Antibody Fv designs against a DUF4258 domain-containing protein from the Microgenomates group

Target sequence: MNNKYGGLIWTDHVLSRMQERDIKQSDVLAAWRNPDSSRYNRSKRNWTYIRDFGKQKIGIIAKKNENNEWIMLSVWLKE

Starting Fv, with each chain numbered sequentially: VH: QVQLQESGPGLVKPSETLSLTCTVSGSSITNFFLHWVRQPPGKGLEGLGVILPSEKAKYNSALMSRVTISKDNSKSQVSLKMSSLTAADTAVYYCARNVPPLPTDVWGQGTTVTVSS VL: DIQMTQSPSSLSASLGDRVTISCSASQGEDSPYNWYQQKPDGTVKLLIYYDDELESGVPSRFSGSGSGTDYTLTISSLQPEDIATYYCQQNDNFLLTFGGGTKLEIK

Predicted complex (target, then binder):
Amino acid sequence: MNNKYGGLIWTDHVLSRMQERDIKQSDVLAAWRNPDSSRYNRSKRNWTYIRDFGKQKIGIIAKKNENNEWIMLSVWLKE
Amino acid sequence: QVQLQESGPGLVKPSETLSLTCTVSGSSITNFFLHWVRQPPGKGLEGLGVILPSEKAKYNSALMSRVTISKDNSKSQVSLKMSSLTAADTAVYYCARNVPPLPTDVWGQGTTVTVSS
Amino acid sequence: DIQMTQSPSSLSASLGDRVTISCSASQGEDSPYNWYQQKPDGTVKLLIYYDDELESGVPSRFSGSGSGTDYTLTISSLQPEDIATYYCQQNDNFLLTFGGGTKLEIK
């Protein structure tokens, strides 16, 4: 898994959690590009996206940095 | 860069179906959220609906029974159909796009539709 | 559904004036405010997004601010090219919801 993939920046923490949970970067990128719901946290200035693939849901928290790059802060899987 | 252009009939009769096309140049539309927005004369902007990259569409609840949005990725086009037209549907119709979470940053020039007997 | 209330509906001001336009939303906690300019010819442009971020190419005299469900657009020194109608906007489940608009004229 790469720290730069699909035009996004993936932290070592996120990649480590994804490896522990057997979550593929391609599935997370699909959820980011095609979410079913979104929520903005105004105080933290970050976005939550959720994609329902039917058998599982992928959730994402991401934030735009000062260089206009999107940083993946959190990724989860729920069945 | 990315440009959007609306096209369709300028004049339609009441009870007929409006059919509009938005043609996108300068990029693939596969990952775009594509919106239709209208503005009746002397009034404000009103969102009609959006089509997602999955081709699932979401609609303004007031209009959802009459509105259908579809797209053709190979032609870089998004379409609006609106049935059961009345004079109240007279407006300028715009298409617009965003790539979430970014806002709608590219708009078409608008096309005027008059619904008249 | 989000209901957005924008005020005033019209405004007349002199060149160089500081202009403020207000917007509130009935349930806008989880969606940022965006601001759009519509020129008299119908051209629509993004000015401010994510409550207070300036779109590229927009003059720095434009700014956004606010808290909770109440937000404002400010023009620090009104210029002739600022004759337009201004709209606040939020997303409601990816749908675009707009305020009623503020028509700005120069005295």

Structures and binding effects here are all computed, and none of these antibodies has been made or assayed.

Mutant 1. Light Glu29→Trp in CDR-L1 with light Asp51→Tyr in CDR-L2 ranks worse than the starting design. Position 29 loses its backbone hydrogen bond to target Arg42. Tyr51 lies against target Tyr40 and Arg42, but a neutral ring cannot keep the aspartate's salt bridge to that arginine, which may be part of the cost.

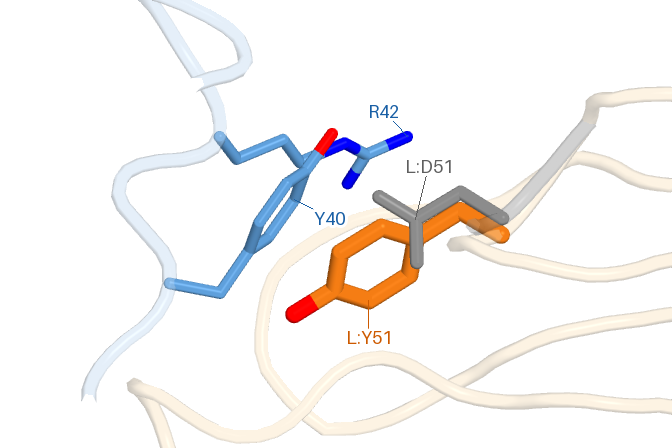
Light Asp51→Tyr beside target Tyr40 and Arg42, with the old side chain gray, the new one orange and target residues blue. Each close-up shows one of several predicted models, with close polar atoms joined by dashes; some don't hold up in repeat predictions, and the text doesn't count them.

Mutant 2. With heavy Asn31→Gly in CDR-H1 and light Phe94→Tyr in CDR-L3, the design ranks far worse. Asn31 only grazes target Arg33, whereas Phe94 covers target Pro35, Asp36, Ser37 and Ser38. An added hydroxyl may fit poorly there, but the mutant has no reliable modelled placement from which to judge.

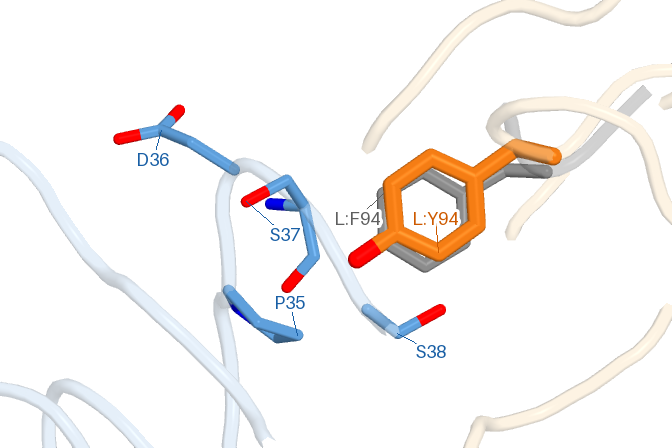
Light Phe94→Tyr near target Pro35, Asp36, Ser37 and Ser38.

Mutant 3. Light Tyr33→Ala in CDR-L1 and light Asp52→Glu in CDR-L2 make the modelled interaction much weaker. Glu52 keeps the salt bridge to target Arg45, and Ala33 gives up only a marginal touch on target Arg42. Nearby, however, light Asp30 loses its packing against target Arg39 and its backbone pairing with target Tyr40, suggesting that CDR-L1 has shifted.

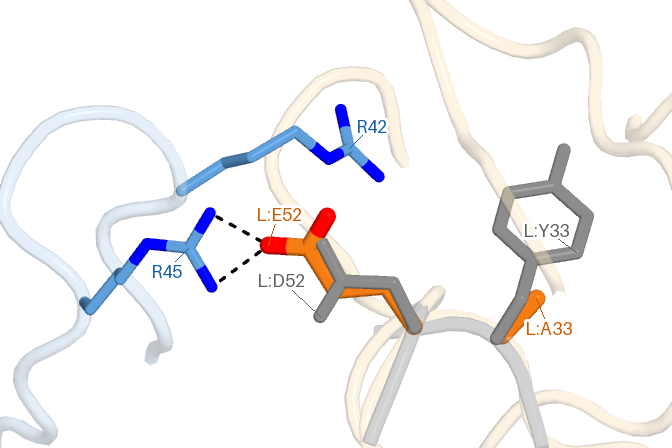
Light Asp52→Glu and Tyr33→Ala with target Arg42 and Arg45.

Mutant 4. Light Glu29→Leu and light Asp30→Asn, both in CDR-L1, raise the predicted affinity, and this becomes the current lead. Leu29 makes no lasting contact. Asn30 gives up the salt bridge to target Arg39 and the pairing with target Tyr40, instead resting against target Arg42 and bonding to it through the backbone. Light Tyr50 gains a hydrogen bond to target Trp47. Even beside these arginines, the loop evidently does not need its two acids.

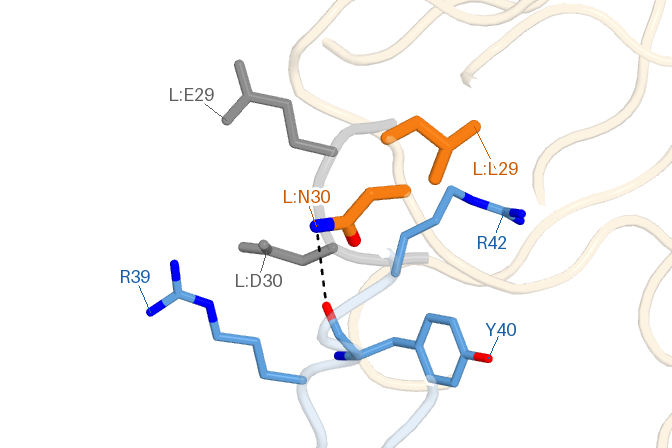
Light Asp30→Asn and Glu29→Leu near target Arg39, Tyr40 and Arg42.

Mutant 5. Heavy Pro101→Val in CDR-H3 plus light Ser31→Lys in CDR-L1 is predicted to bind far more weakly than the current lead. Val101 keeps proline's contacts with target Trp32 and Trp70, adds target Trp47 and Tyr49, and hydrogen-bonds to Tyr49 through its backbone. Lys31 retains the backbone bond to target Arg42. These contacts do not explain the drop; lost proline rigidity or a positive charge near the arginine might.

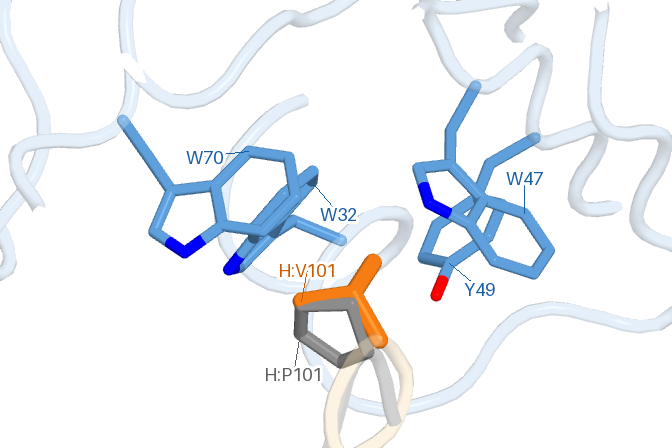
Heavy Pro101→Val among target Trp32, Trp47, Tyr49 and Trp70.

Mutant 6. The CDR-L2 swaps light Asp51→Glu and light Glu53→Pro rank far worse. In the current lead, Asp51 forms salt bridges with target Arg42 and Arg45, and Glu53 with target Lys64. The mutant cannot be placed with confidence. Proline removes a charge and constrains the backbone, while glutamate extends the other acid, so either could upset the pairing.

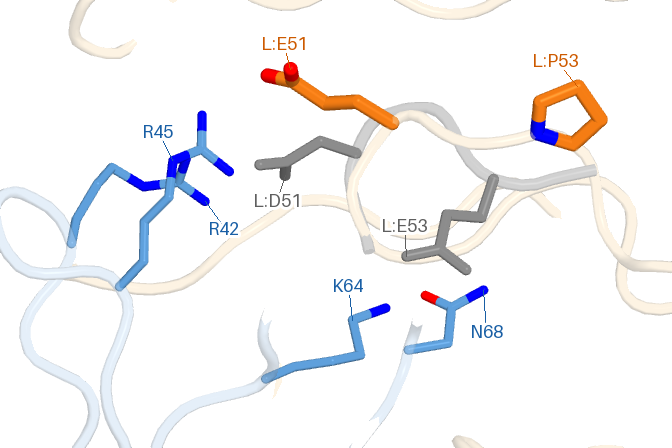
Light Asp51→Glu and Glu53→Pro, overlaid on the earlier design's pose, with target Arg42, Arg45, Lys64 and Asn68.

Mutant 7. Combining heavy Phe33→Asp in CDR-H1, heavy Pro53→Tyr in CDR-H2 and light Asn93→Tyr in CDR-L3 gives a much poorer ranking. The original residues touch target Pro35, Asn34 and Ser37 respectively, and Asn93 also bonds to the backbone of target Ser38. No dependable binding mode emerges. Putting a charge against proline and two bulky rings along the same stretch plausibly spoils the fit.

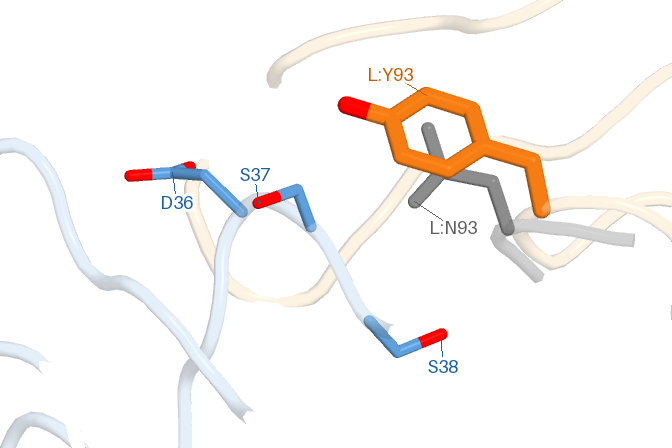
Light Asn93→Tyr, overlaid on the earlier design's pose, beside target Asp36, Ser37 and Ser38.

Mutant 8. With heavy Leu52→Lys in CDR-H2 and light Tyr33→Val in CDR-L1, the modelled interface improves, and both swaps carry forward in the current lead. Leucine merely rests against target Asp36, while lysine forms a salt bridge with it and hydrogen-bonds to the backbone of target Pro35. Val33 has less contact with target Arg42 than tyrosine does. The charge match is the likelier source of the gain, though it is not tested alone.

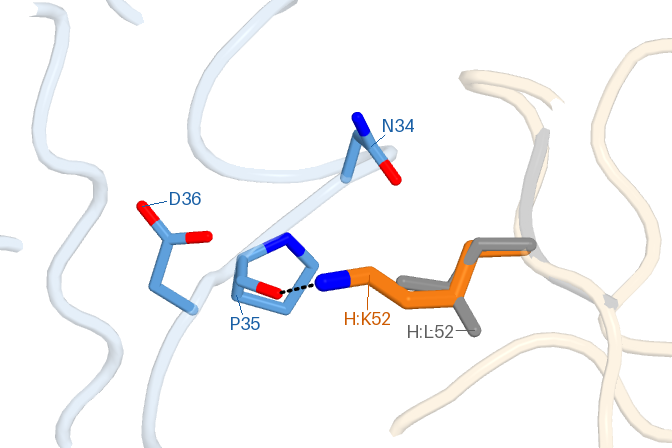
Heavy Leu52→Lys, with the old binder overlaid on the new pose, at target Asn34, Pro35 and Asp36.

Mutant 9. Heavy Ala57→Thr in CDR-H2 and heavy Leu102→Glu in CDR-H3 leave predicted affinity about level, and neither is kept. Position 57 stays off the target. Leu102 just brushes target Trp70, whereas Glu102 hydrogen-bonds to it and pairs with target Lys64. Heavy Pro100 meanwhile loses target Tyr49, and light Phe94 loses target Asp36, perhaps cancelling the gain.

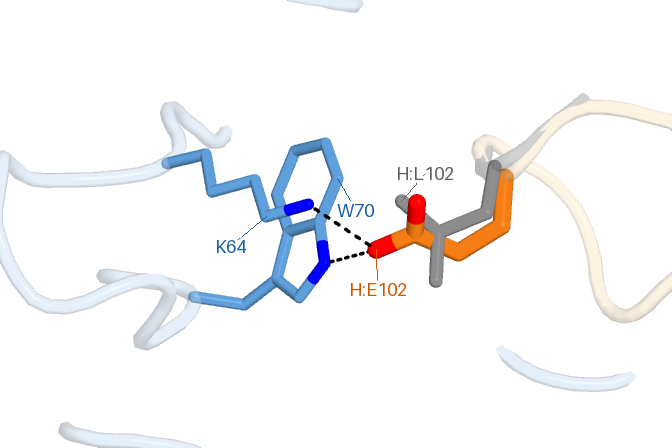
Heavy Leu102→Glu with target Lys64 and Trp70.

Mutant 10. Heavy Pro53→Val in CDR-H2, light Pro32→Ser in CDR-L1 and light Asp52→Leu in CDR-L2 weaken the modelled interaction sharply. Val53 still meets target Asn34, and Ser32 still meets target Tyr40 and Trp47, though serine offers those rings less nonpolar surface. Leu52 reduces a salt bridge with target Arg45 to simple packing. Losing two prolines may also loosen the loops.

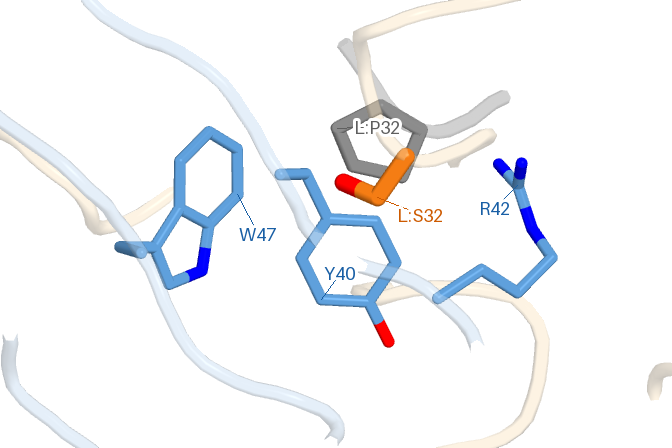
Light Pro32→Ser near target Tyr40, Arg42 and Trp47.

Mutant 11. After heavy Leu102→Val in CDR-H3 and light Phe94→Leu in CDR-L3, predicted affinity is much lower. Val102 no longer reaches target Trp70. Leu94 only skims the target stretch from Pro35 to Ser38, and heavy Lys52 loses its bond to target Pro35. A branched side chain seems a poor substitute for the flat ring on this surface.

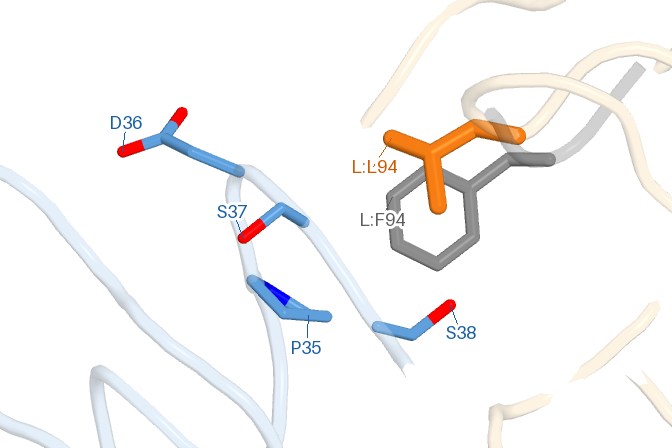
Light Phe94→Leu beside target Pro35, Asp36, Ser37 and Ser38.

Mutant 12. Heavy Ser54→Asp in CDR-H2 with heavy Asn98→Gln in CDR-H3 ranks about the same as the current lead, which stays. Asp54 keeps the backbone bond to target Asn34, trades serine's other hydrogen bond for packing, and gains a salt bridge to target Arg51. Position 98 makes no consistent contact either way. The new ion pair brings no evident net benefit.

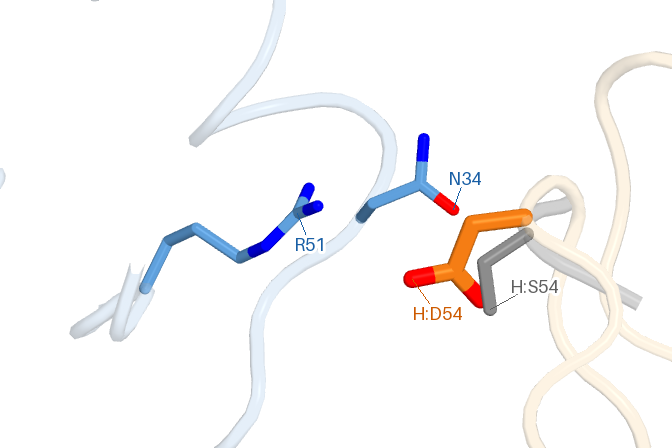
Heavy Ser54→Asp with target Asn34 and Arg51.

Mutant 13. Heavy Ser54→Asp in CDR-H2, light Ser31→Val in CDR-L1 and light Asn91→Asp in CDR-L3 strengthen the modelled interaction, and all three enter the current lead. Here Asp54 keeps serine's hydrogen bonding to target Asn34 and adds packing against it. Val31 preserves the backbone bond to target Arg42, and position 91 remains out of contact. Since Asp54 brings no gain in mutant 12, the light swaps may contribute, perhaps by shaping their loops.

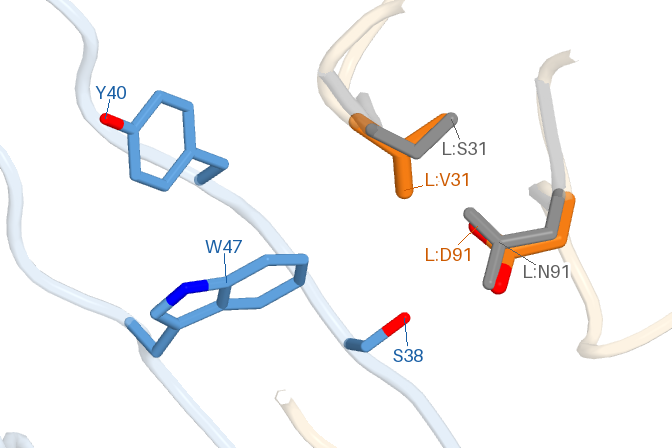
Light Ser31→Val and Asn91→Asp near target Ser38, Tyr40 and Trp47.

Mutant 14. Heavy Asn31→Glu in CDR-H1 together with heavy Pro101→Val in CDR-H3 is predicted to bind more weakly. Glu31 turns a faint contact with target Arg33 into a salt bridge. Val101 touches the same target aromatics as proline and adds a backbone bond to target Tyr49. As in mutant 5, extra contacts accompany a loss, which hints that proline matters for holding the loop's shape.

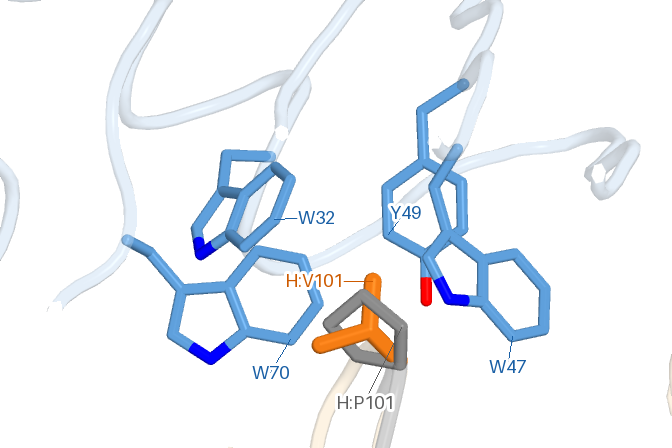
Heavy Pro101→Val against target Trp32, Trp47, Tyr49 and Trp70.

Mutant 15. Heavy Asp54→Glu in CDR-H2, with light Tyr50→Phe and light Glu53→Asp in CDR-L2, barely moves the ranking and is not carried forward. Glu54 reaches target Arg51 but also approaches the like charge of target Asp36. Phe50 keeps tyrosine's contacts with target Trp47 and Trp70, so the hydroxyl appears dispensable. The shorter Asp53 holds target Arg45 but loses target Lys64.

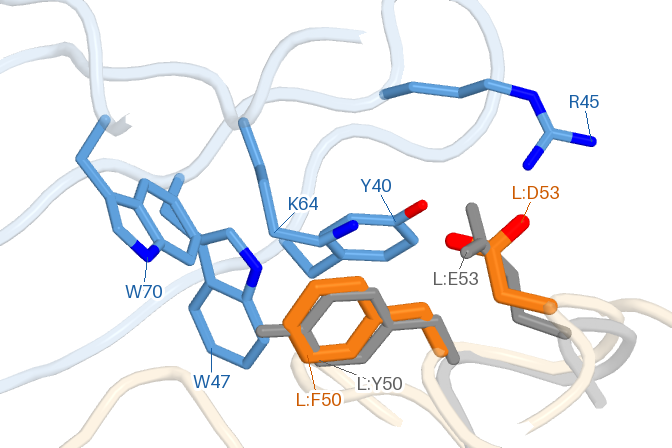
Light Tyr50→Phe and Glu53→Asp with target Tyr40, Arg45, Trp47, Lys64 and Trp70.

Mutant 16. With heavy Phe33→Tyr in CDR-H1, heavy Asp54→Ser in CDR-H2 and light Phe94→Tyr in CDR-L3, the modelled interface deteriorates. Tyr33 leaves target Pro35 to bond with the backbone of target Arg33. Ser54 keeps only the backbone bond to target Asn34, and Tyr94 touches only target Pro35. Heavy Lys52 loses both Pro35 and Asp36 of the target, so the hydroxyls may be displacing this whole patch.

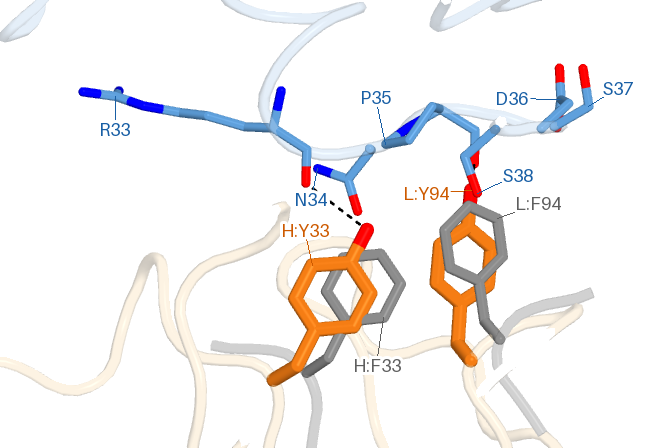
Light Phe94→Tyr and heavy Phe33→Tyr along target Arg33 to Ser38.

Mutant 17. Heavy Lys52→Gln in CDR-H2 and heavy Pro100→Phe in CDR-H3 lower the predicted affinity. Gln52 bonds to target Asn34 in place of Pro35 and Asp36, and heavy Lys56 takes over the salt bridge. Phe100 extends from target Tyr49 to Pro35, Ser38 and Trp47, while heavy Phe33 loses Pro35 and light Phe94 loses Ser38. The new ring may simply crowd out its neighbors.

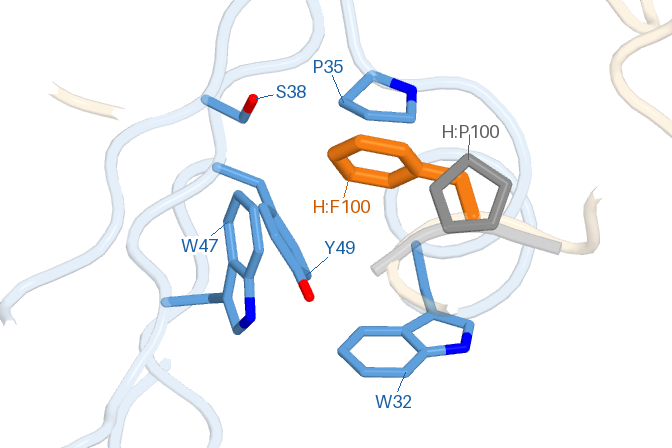
Heavy Pro100→Phe among target Trp32, Pro35, Ser38, Trp47 and Tyr49.

Mutant 18. Heavy Asp54→Ser in CDR-H2, heavy Pro101→Phe in CDR-H3 and light Pro32→Trp in CDR-L1 rank far worse. Phe101 keeps the aromatic contacts and reaches on to target Thr48, Ile60 and Ala62, while Trp32 meets target Tyr40 and Trp47 as proline does. Ser54 shifts toward target Arg33, and heavy Lys52 loses its salt bridge to target Asp36. Bulky rings replacing compact prolines probably push the antibody out of register.

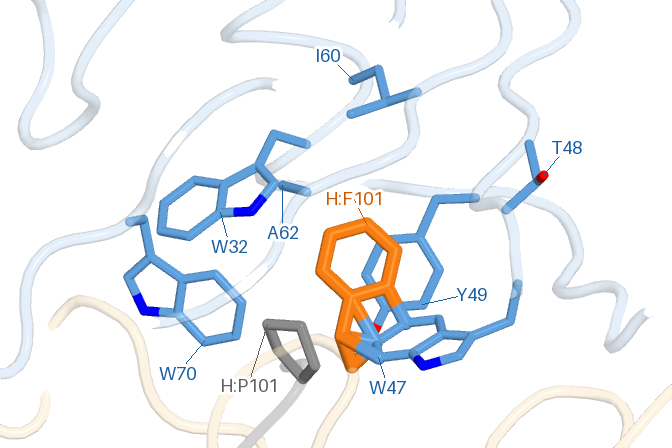
Heavy Pro101→Phe with target Trp32, Trp47, Thr48, Tyr49, Ile60, Ala62 and Trp70.

The best design is mutant 13, which ranks far above the start and has a confidently modelled interface. It carries heavy Leu52→Lys and Ser54→Asp, and light Glu29→Leu, Asp30→Asn, Ser31→Val, Tyr33→Val and Asn91→Asp. In this model, light Asn30 hydrogen-bonds to target Arg39 and again pairs with the backbone of target Tyr40.

Its sequence: VH: QVQLQESGPGLVKPSETLSLTCTVSGSSITNFFLHWVRQPPGKGLEGLGVIKPDEKAKYNSALMSRVTISKDNSKSQVSLKMSSLTAADTAVYYCARNVPPLPTDVWGQGTTVTVSS VL: DIQMTQSPSSLSASLGDRVTISCSASQGLNVPVNWYQQKPDGTVKLLIYYDDELESGVPSRFSGSGSGTDYTLTISSLQPEDIATYYCQQDDNFLLTFGGGTKLEIK

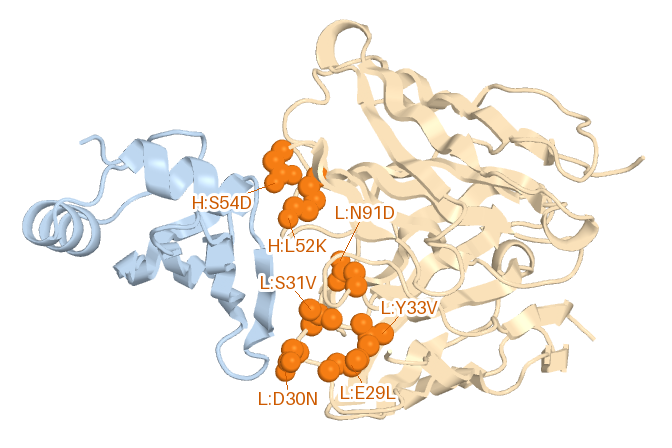
The whole final complex, with the target pale blue, the binder pale orange and side chains that differ from the start as orange spheres.

Every mutant combines swaps, so preferences at single positions are inferences. Against the target's aromatic patch of Trp32, Tyr40, Trp47, Tyr49 and Trp70, the predictions favor compact, rigid prolines at heavy 100, heavy 101 and light 32, with an aromatic ring at light 50. Along target Asn34 to Ser38, they favor phenylalanine at heavy 33 and light 94, proline at heavy 53, lysine at heavy 52 to meet Asp36, and an acid at heavy 54 beside Asn34.

At target Arg42, Arg45 and Lys64, the predictions favor acids at light 51 to 53, with the short aspartate at 51 and 52. Target Arg42 is also held by light framework Tyr71 and the CDR-L1 backbone, where neutral side chains serve well at light 29 to 31. The models argue against replacing the interface prolines, exchanging either phenylalanine or removing the CDR-L2 charges, and an extra salt bridge or larger ring is no guarantee of tighter predicted binding.